A binder for this site on a bacterial Imm27 family immunity protein had to suit several kinds of chemistry at once. Aromatic and aliphatic side chains offered surface to bury, but they lay among charged groups and exposed backbone, which are costly to strip of water unless given new partners. No experiments were involved: all structures and binding outcomes were computed.

Target sequence: MCTLENMDIDSTESEIVGEWIEQSAGKVVANHSCERIDWLVKYALKEISVNGDSWEILYQNPKDGAYWEMSYPSSHMHGGGPPKLSKLSSALAKEKYGASSNT

Starting nanobody: QVQLVETGGGLVQAGGSLRLSCAASGNIFGILLMGWFRQAPGKQRELVAAITSQGLTDYADSVKGRFTISRDNTKGSVYLQMNSLKPEDTAVYYCAARAFVPGLGLYDYWGRGTQVTVSS

Predicted structure:
Amino acid sequence: MCTLENMDIDSTESEIVGEWIEQSAGKVVANHSCERIDWLVKYALKEISVNGDSWEILYQNPKDGAYWEMSYPSSHMHGGGPPKLSKLSSALAKEKYGASSNT
Amino acid sequence: QVQLVETGGGLVQAGGSLRLSCAASGNIFGILLMGWFRQAPGKQRELVAAITSQGLTDYADSVKGRFTISRDNTKGSVYLQMNSLKPEDTAVYYCAARAFVPGLGLYDYWGRGTQVTVSS
């Protein structure tokens, strides 16, 4: 039985993949992961850097220092598609975003 | 729903300045990311500048040092100060935002664009 929680990241997770699910013909709704991602980026994660070209944002979890990237793997879809939140290694965060130490 | 309206475009001579404004209406407190993109005839749309709700910015290399993006979260407005304009800055400039939509999560909105023409 699932219970409602603060939606926080489980230490074993490496990605949270949002999906838009067809509810009826022509109508979609977001899955629970979309709600978790929205909550996490609003209330739990710290914004570190932005890549404006790809419309992606790098976050850091203040509890353990881990880096998380919000992206849109189906960005061709109307509205940008559902979001994905992926854990990045410190090395990849540095390579892609300049290692988080924004001024 | 969010709607974006750009203003401030026009004709300006090279070396001049323009300030673009983008007004957002609707659920402005759900906007996480705003920015400006531009598209010249025959070219792909490209980033000009982006700004997050916490004020983090990213600029295209071609505009760094000349353009400044700013944001007023209470008004849902984003601005682009464009200085030292060059003919290659001529394009339609689009405002864009990523905002929360109940039932879908985050969703991208685009304005209709405003023309900027820089004459030599």
């Amino acid at each position: 039985m699932c219970t409602l929680e603060n939606m926080d990241i489980d230490s074993t997770e490496s990605e949270i993949v949002g999906e838009w699910i067809e509810q009826s013909a022509g109508k979609v709704v977001a899955n629970h992961s979309c709600e978790r991602i929205d909550w996490l980026v609003k209330y739990a994660l710290k914004e570190i850097s932005v890549n404006g070209d790809s419309w992606e944002i790098l976050y850091q979890n203040p509890k353990d220092g881990a880096y998380w990237e919000m992206s849109y793997p189906s960005s061709h879809m109307h509205g940008g598609g559902p979001p994905k939140l992926s854990k990045l290694s410190s090395a990849l965060a540095k390579e892609k975003y300049g290692a988080s130490s924004n001024t | 729903q969010v709607q974006l309206v750009e203003t401030g475009g026009g004709l300006v001579q090279a070396g001049g300045s323009l300030r673009l404004s983008c007004a957002a209406s609707g659920n402005i407190f759900g906007i996480l990311l705003m920015g400006w993109f531009r598209q010249a005839p025959g070219k792909q749309r490209e980033l000009v500048a982006a700004i997050t709700s916490q004020g983090l910015t990213d600029y295209a290399d071609s505009v760094k040092g000349r353009f400044t993006i700013s944001r007023d979260n209470t008004k849902g407005s984003v601005y682009l100060q464009m200085n030292s304009l060059k003919p290659e800055d001529t394009a339609v400039y689009y405002c864009a935002a990523r905002a929360f939509v109940p039932g879908l999560g985050l969703y991208d909105y685009w304005g209709r664009g405003t023309q900027v023409t820089v004459s030599s």

Numbering runs sequentially along each chain, not by an antibody scheme. Every edit was made in the binder, on the best design so far, called the incumbent.

## Trial 1: T52Y and S53R

In CDR2, Thr52 and Ser53 both hydrogen-bonded to target Glu47, and Thr52 also lay against Val50 of the target. Versus the incumbent, the variant was predicted to bind far worse. It could not be placed reliably. Two small hydroxyl side chains may have suited the carboxylate better than two bulky ones, though neither edit could be blamed alone.

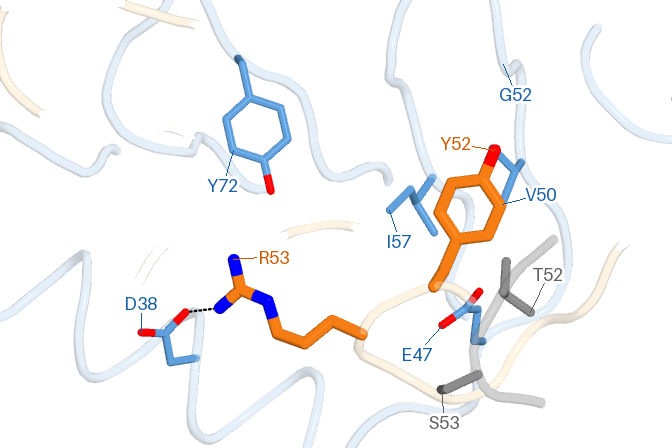
T52Y and S53R near target Glu47 and Val50, with old side chains gray, new ones orange and target residues blue. Here and below, any dashes link polar atoms that lie close in one sampled model; only those that persist from model to model count as bonds in the text.

## Trial 2: L33T and Y107V

Leu33 in CDR1 rested on target Trp55 and Ile57. Tyr107 in CDR3 met target Trp20, His78 and Gly79, hydrogen-bonding to the histidine. With these edits, the binder appeared in the model to bind much less tightly. No dependable pose emerged. Threonine brought a hydroxyl to a greasy patch, while valine lacked tyrosine's ring and hydroxyl; either could have mattered.

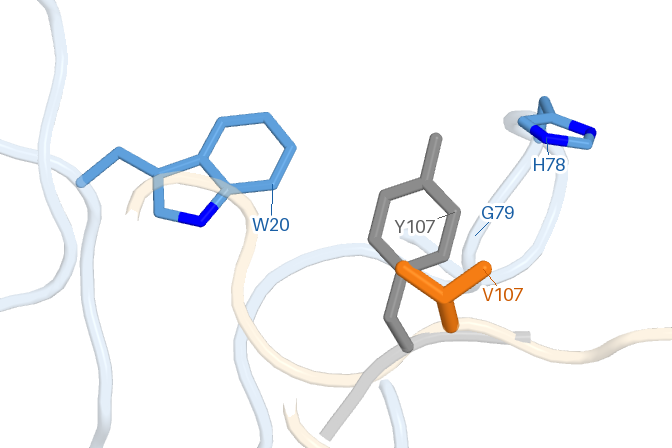
Y107V beside target Trp20, His78 and Gly79.

## Trial 3: L104W and Y107L

Leu104 in CDR3 touched target Trp20 and Val28, with a backbone hydrogen bond to the former, and Tyr107 shared that tryptophan. Weaker binding was computed for the pair. The pose was uncertain, but the indole may have crowded the loop, and leucine could not replace tyrosine's polar chemistry.

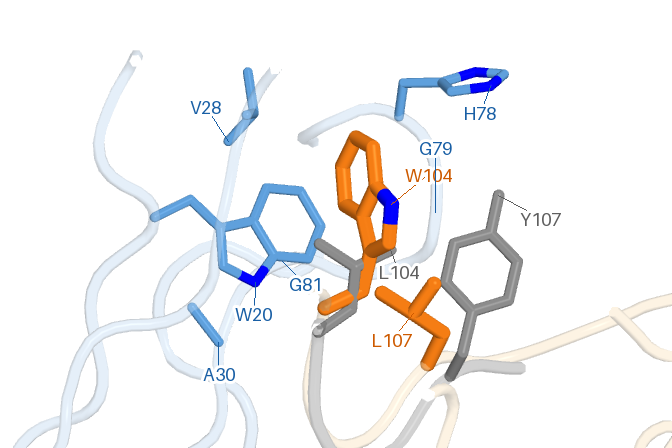
L104W and Y107L near target Trp20, Val28 and His78.

## Trial 4: G35A and L56F

Gly35 in CDR1 only grazed target Trp55, while Leu56 in CDR2 lay along the target strand at Glu47, Ile48 and Ser49. The edits compromised predicted affinity. Without a trustworthy structure, an added methyl near the tryptophan and a rigid ring on the strand both remained possible causes.

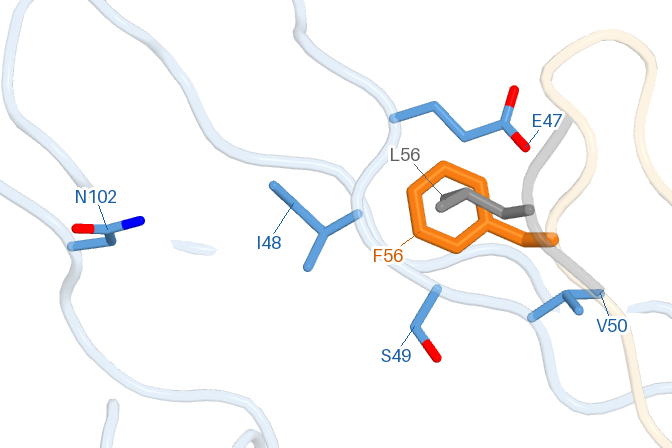
L56F beside target Glu47, Ile48 and Ser49.

## Trial 5: L56Y and Y107V

These edits replaced the same strand-facing Leu56 and the Tyr107 that bonded to target His78. In the computational screen, they were predicted to weaken binding greatly. Again the pose was unresolved. Aromatics at 56 and aliphatics at 107 had appeared only in losing pairs, suggesting a preference for the original shapes.

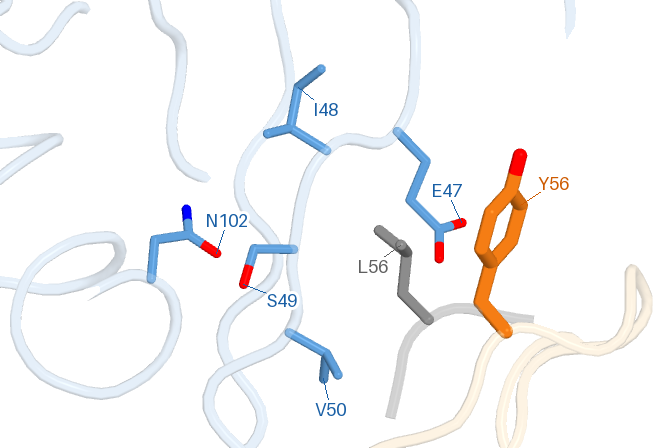
L56Y against target Glu47, Ile48 and Ser49.

## Trial 6: Q54N and L106K

Gln54 in CDR2 touched target Glu47 and bonded to it through its own backbone; Leu106 in CDR3 leaned on target Met70. Set against the incumbent, the variant was a weaker predicted binder. Asn54 still bonded to the glutamate, but Lys106 merely brushed target Trp20 and Gly79. Despite gains elsewhere, CDR3 lost hydrogen bonds to target Ala30 and Trp20, which may explain the decline.

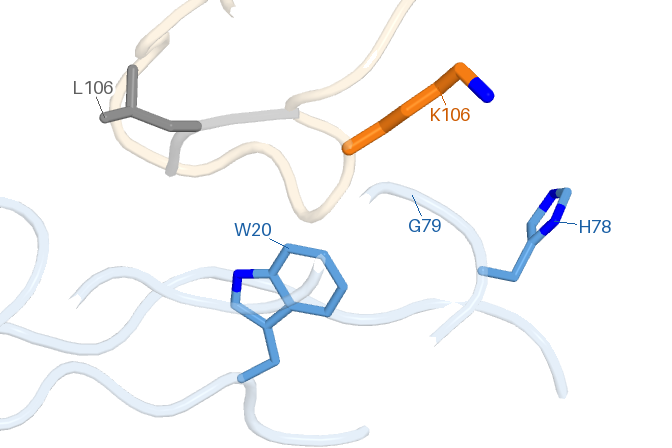
L106K near target Trp20, His78 and Gly79, with the old binder laid onto the new pose.

## Trial 7: L33P and A96P

Leu33 and CDR3's Ala96 both pressed against target Trp55. Compared with the incumbent, the double proline variant was expected to bind far worse. No credible complex was obtained. Proline removes a backbone hydrogen-bond donor and restricts the chain, so it may have distorted the surface that received the tryptophan.

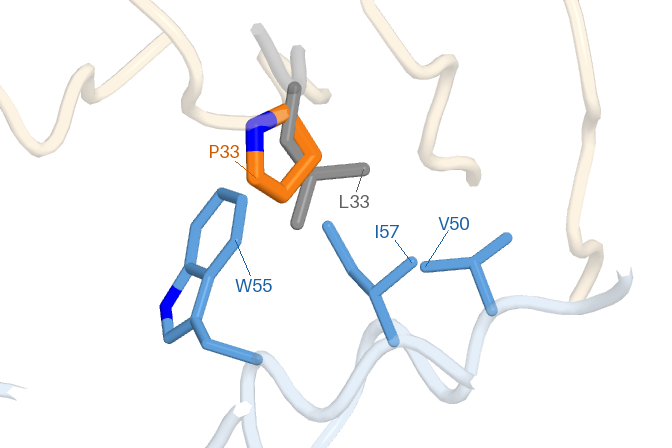
L33P near target Val50, Trp55 and Ile57.

## Trial 8: L33W and F100K

Leu33 covered target Trp55 and Ile57, and Phe100 in CDR3 lay against target Asp38. With both replaced, modelled binding was much less tight. The binder's placement was doubtful. Tryptophan may have overfilled the hydrophobic patch, and any attraction between lysine and the aspartate did not rescue the pair.

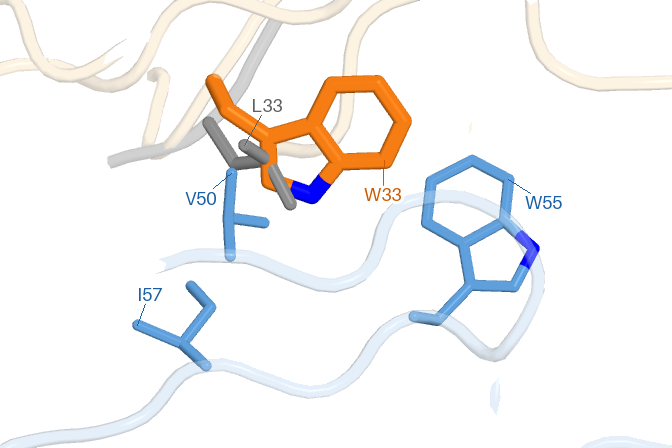
L33W facing target Val50, Trp55 and Ile57.

## Trial 9: S53R and L106R

Ser53 hydrogen-bonded to target Glu47, and Leu106 contacted target Met70. The two arginines gave tighter computed binding, and the variant became the incumbent. Arg53 lay against target Lys42, while Arg106 rested on target Tyr72 and made a backbone-to-backbone bond with Gly79 of the target. Binder Gln54 gained bonds to the backbone of target Leu45 and Glu47, plausibly outweighing losses elsewhere. In hindsight, T52Y became the likelier liability in trial 1.

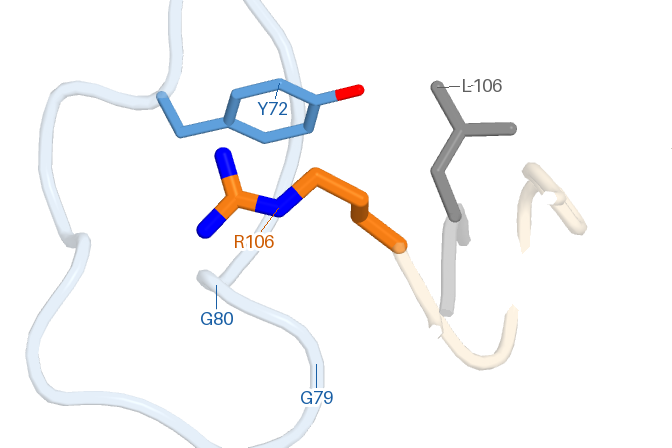
L106R near target Tyr72 and Gly79, with the old binder laid onto the new pose.

## Trial 10: Q54P and L56I

Gln54 now bonded to target Leu45 and Glu47 and touched Lys46 between them, while Leu56 still followed that strand. The edits severely compromised predicted affinity. No pose could be trusted. Proline offers neither glutamine's amide nor a backbone NH, and isoleucine's earlier branch may have fitted the strand poorly.

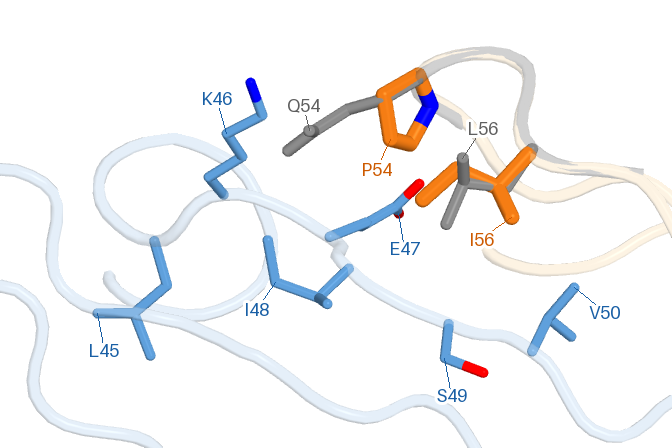
Q54P and L56I along target Leu45 to Val50, with the variant laid onto the earlier design's pose.

## Trial 11: G30S and L104G

Gly30 in CDR1 scarcely reached target Lys42, and Leu104 by now only skimmed target Trp20, His78 and Gly79. The pair was predicted to strengthen binding greatly and was carried forward. Both new residues stayed just as peripheral, although binder Arg53 gained a hydrogen bond to the backbone of target Lys42. The contacts hardly explained so large a gain.

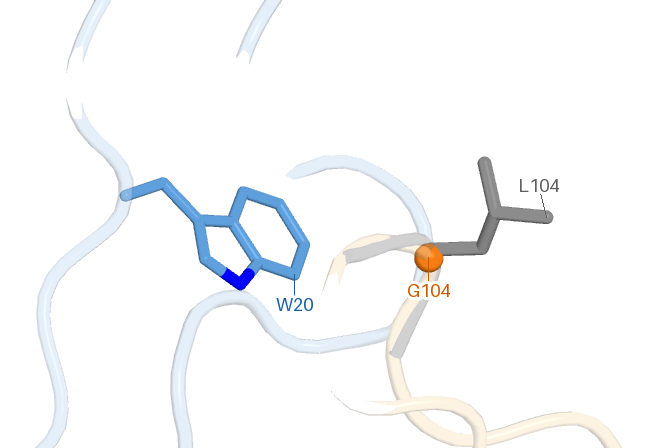
L104G beside target Trp20.

## Trial 12: L33V and G104L

Leu33 still sat on target Trp55 and Ile57, while Gly104 had little contact with the target. The variant was a stronger predicted binder than the incumbent and replaced it. Val33 kept both partners, and the restored Leu104 remained marginal. Binder Ala50 gained contact with target Trp55, and Arg98 of the binder moved its bond from that residue's backbone to target Ser54. A smaller, still nonpolar side chain may have let the tryptophan settle closer. The reversal at 104 also suggested that glycine had not been essential.

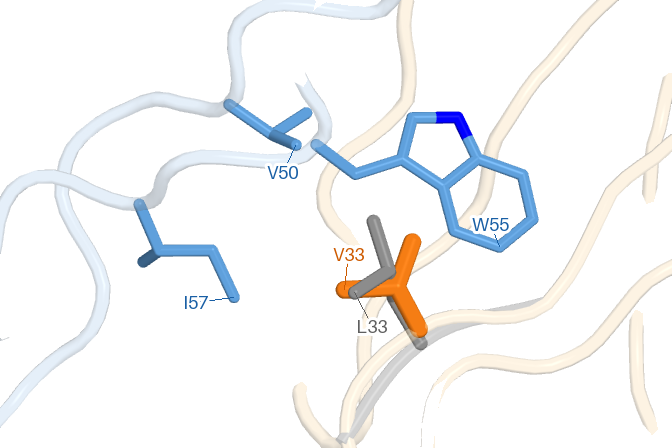
L33V beside target Val50, Trp55 and Ile57.

## Trial 13: L32M and G103D

Leu32 in CDR1 rested on target Lys42, and Gly103 in CDR3 lightly touched target Trp20 and Ala30. Versus the incumbent, the variant was computed to bind far worse. Met32 met target Val41 instead, and Asp103 found no real partner. Binder Arg53 came near the like charge of target Lys42, while contacts from binder Ala50, Thr52 and Gln54 were lost, suggesting an unfavorable shift of CDR2.

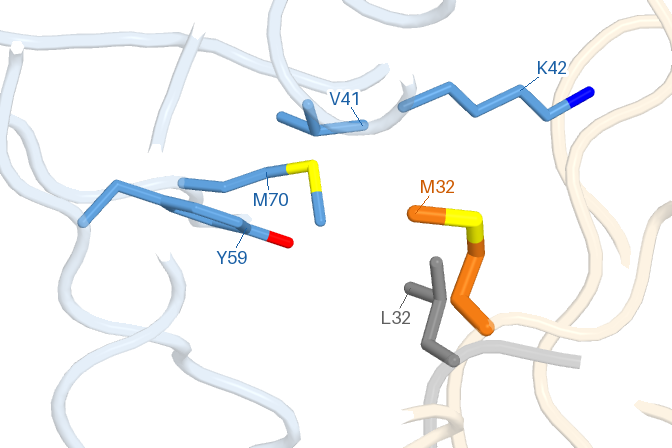
L32M near target Val41, Lys42 and Met70.

## Trial 14: D58Q and P102L

Asp58 in CDR2 bonded to the backbone of target Gly52. Pro102 in CDR3 nestled against target Cys34, Glu35 and Asp38, with a backbone bond to target Trp20. With these edits, the modelled binder held on much less tightly. Gln58 kept its bond and added contacts, but Leu102 retained only target Glu35. Proline's ring may have been shaping the loop against that helix.

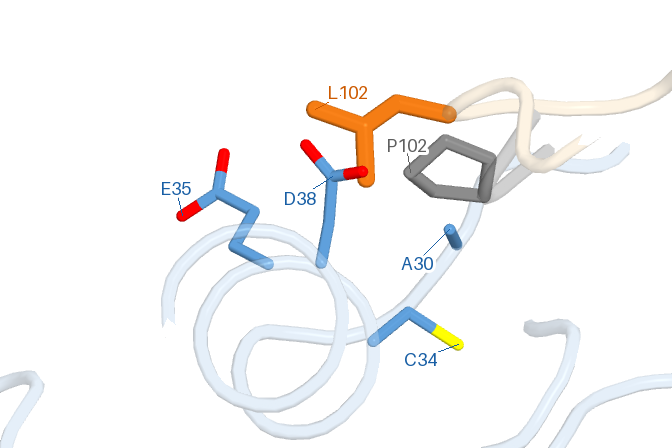
P102L beside target Cys34, Glu35 and Asp38.

## Trial 15: Q54G and R106L

Gln54 gripped target Leu45, Lys46 and Glu47, while Arg106 engaged target Tyr72 and Gly79. Computed binding was weaker. Gly54 kept only its backbone bond to the glutamate. Leu106 remained well engaged, touching target Tyr72 and Pro83 and bonding through its backbone to target Tyr72 and Gly81. Losing the glutamine side chain therefore seemed the likelier cost.

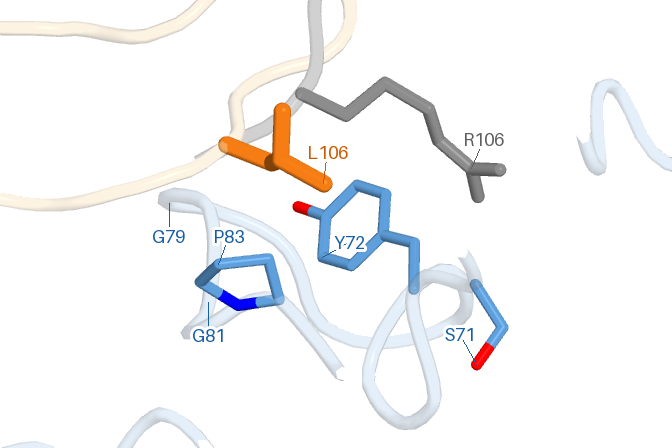
R106L near target Tyr72, Gly79, Gly81 and Pro83.

## Trial 16: R98T and G103S

Arg98 in CDR3 lay against target Trp55 and bonded to the backbone of target Ser54; Gly103 hovered near target Trp20 and Ala30. The edits sharply reduced predicted affinity. Thr98 still touched Trp55 of the target but lost the bond, presumably for lack of reach. Ser103 gained nothing, and binder Ala50, Thr52 and Gln54 again shed contacts. Both replacements of Gly103 had accompanied large losses, so glycine's flexibility may also have mattered.

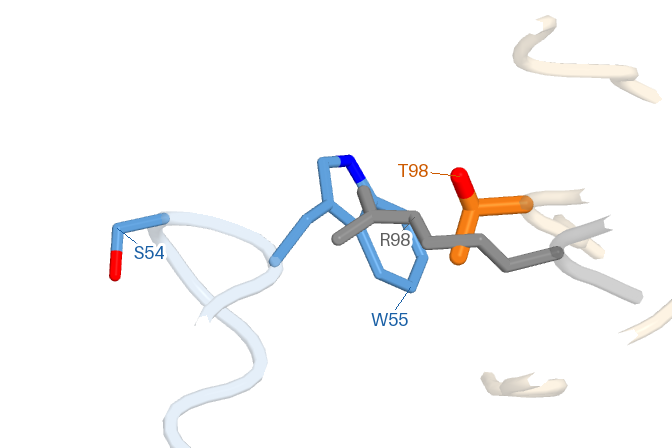
R98T beside target Ser54 and Trp55.

## What the predictions favored

The best design came from trial 12 and carried G30S, L33V, S53R and L106R. It was predicted to bind far better than the start, with a confidently modelled interface.

Final nanobody: QVQLVETGGGLVQAGGSLRLSCAASGNIFSILVMGWFRQAPGKQRELVAAITRQGLTDYADSVKGRFTISRDNTKGSVYLQMNSLKPEDTAVYYCAARAFVPGLGRYDYWGRGTQVTVSS

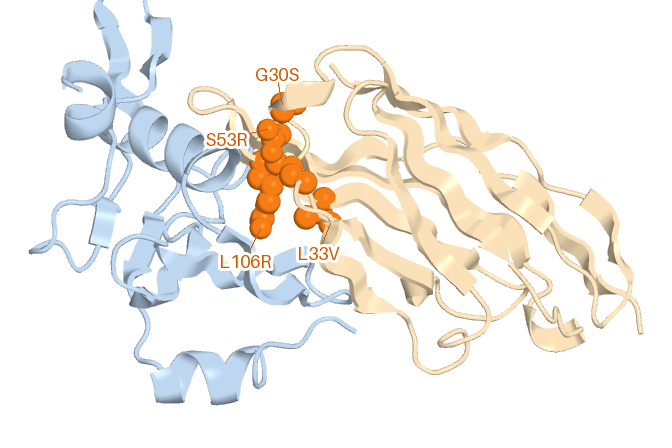
The final complex, with the target pale blue, the binder pale orange and side chains differing from the start as orange spheres.

Because edits came in pairs, preferences at single positions remained inferences. Around target Trp55 and Ile57, the predictions favored a compact nonpolar residue at binder position 33, supported by Phe37, Ala50, Ala96 and the long Arg98. The target strand around Glu47 suited a small hydroxyl at 52, glutamine's amide at 54 and leucine at 56. Binder Leu32 and Arg53 flanked target Lys42, and Ser30 was retained without a clear contact role.

In CDR3, the predictions favored keeping Phe100 and Pro102 against the target helix bearing Asp38, glycine at 103, and Arg106 and Tyr107 near target Gly79. They argued against aromatics at 33, 52 and 56, new prolines at 33, 54 and 96, and shortening the side chains at 54, 98 or 107.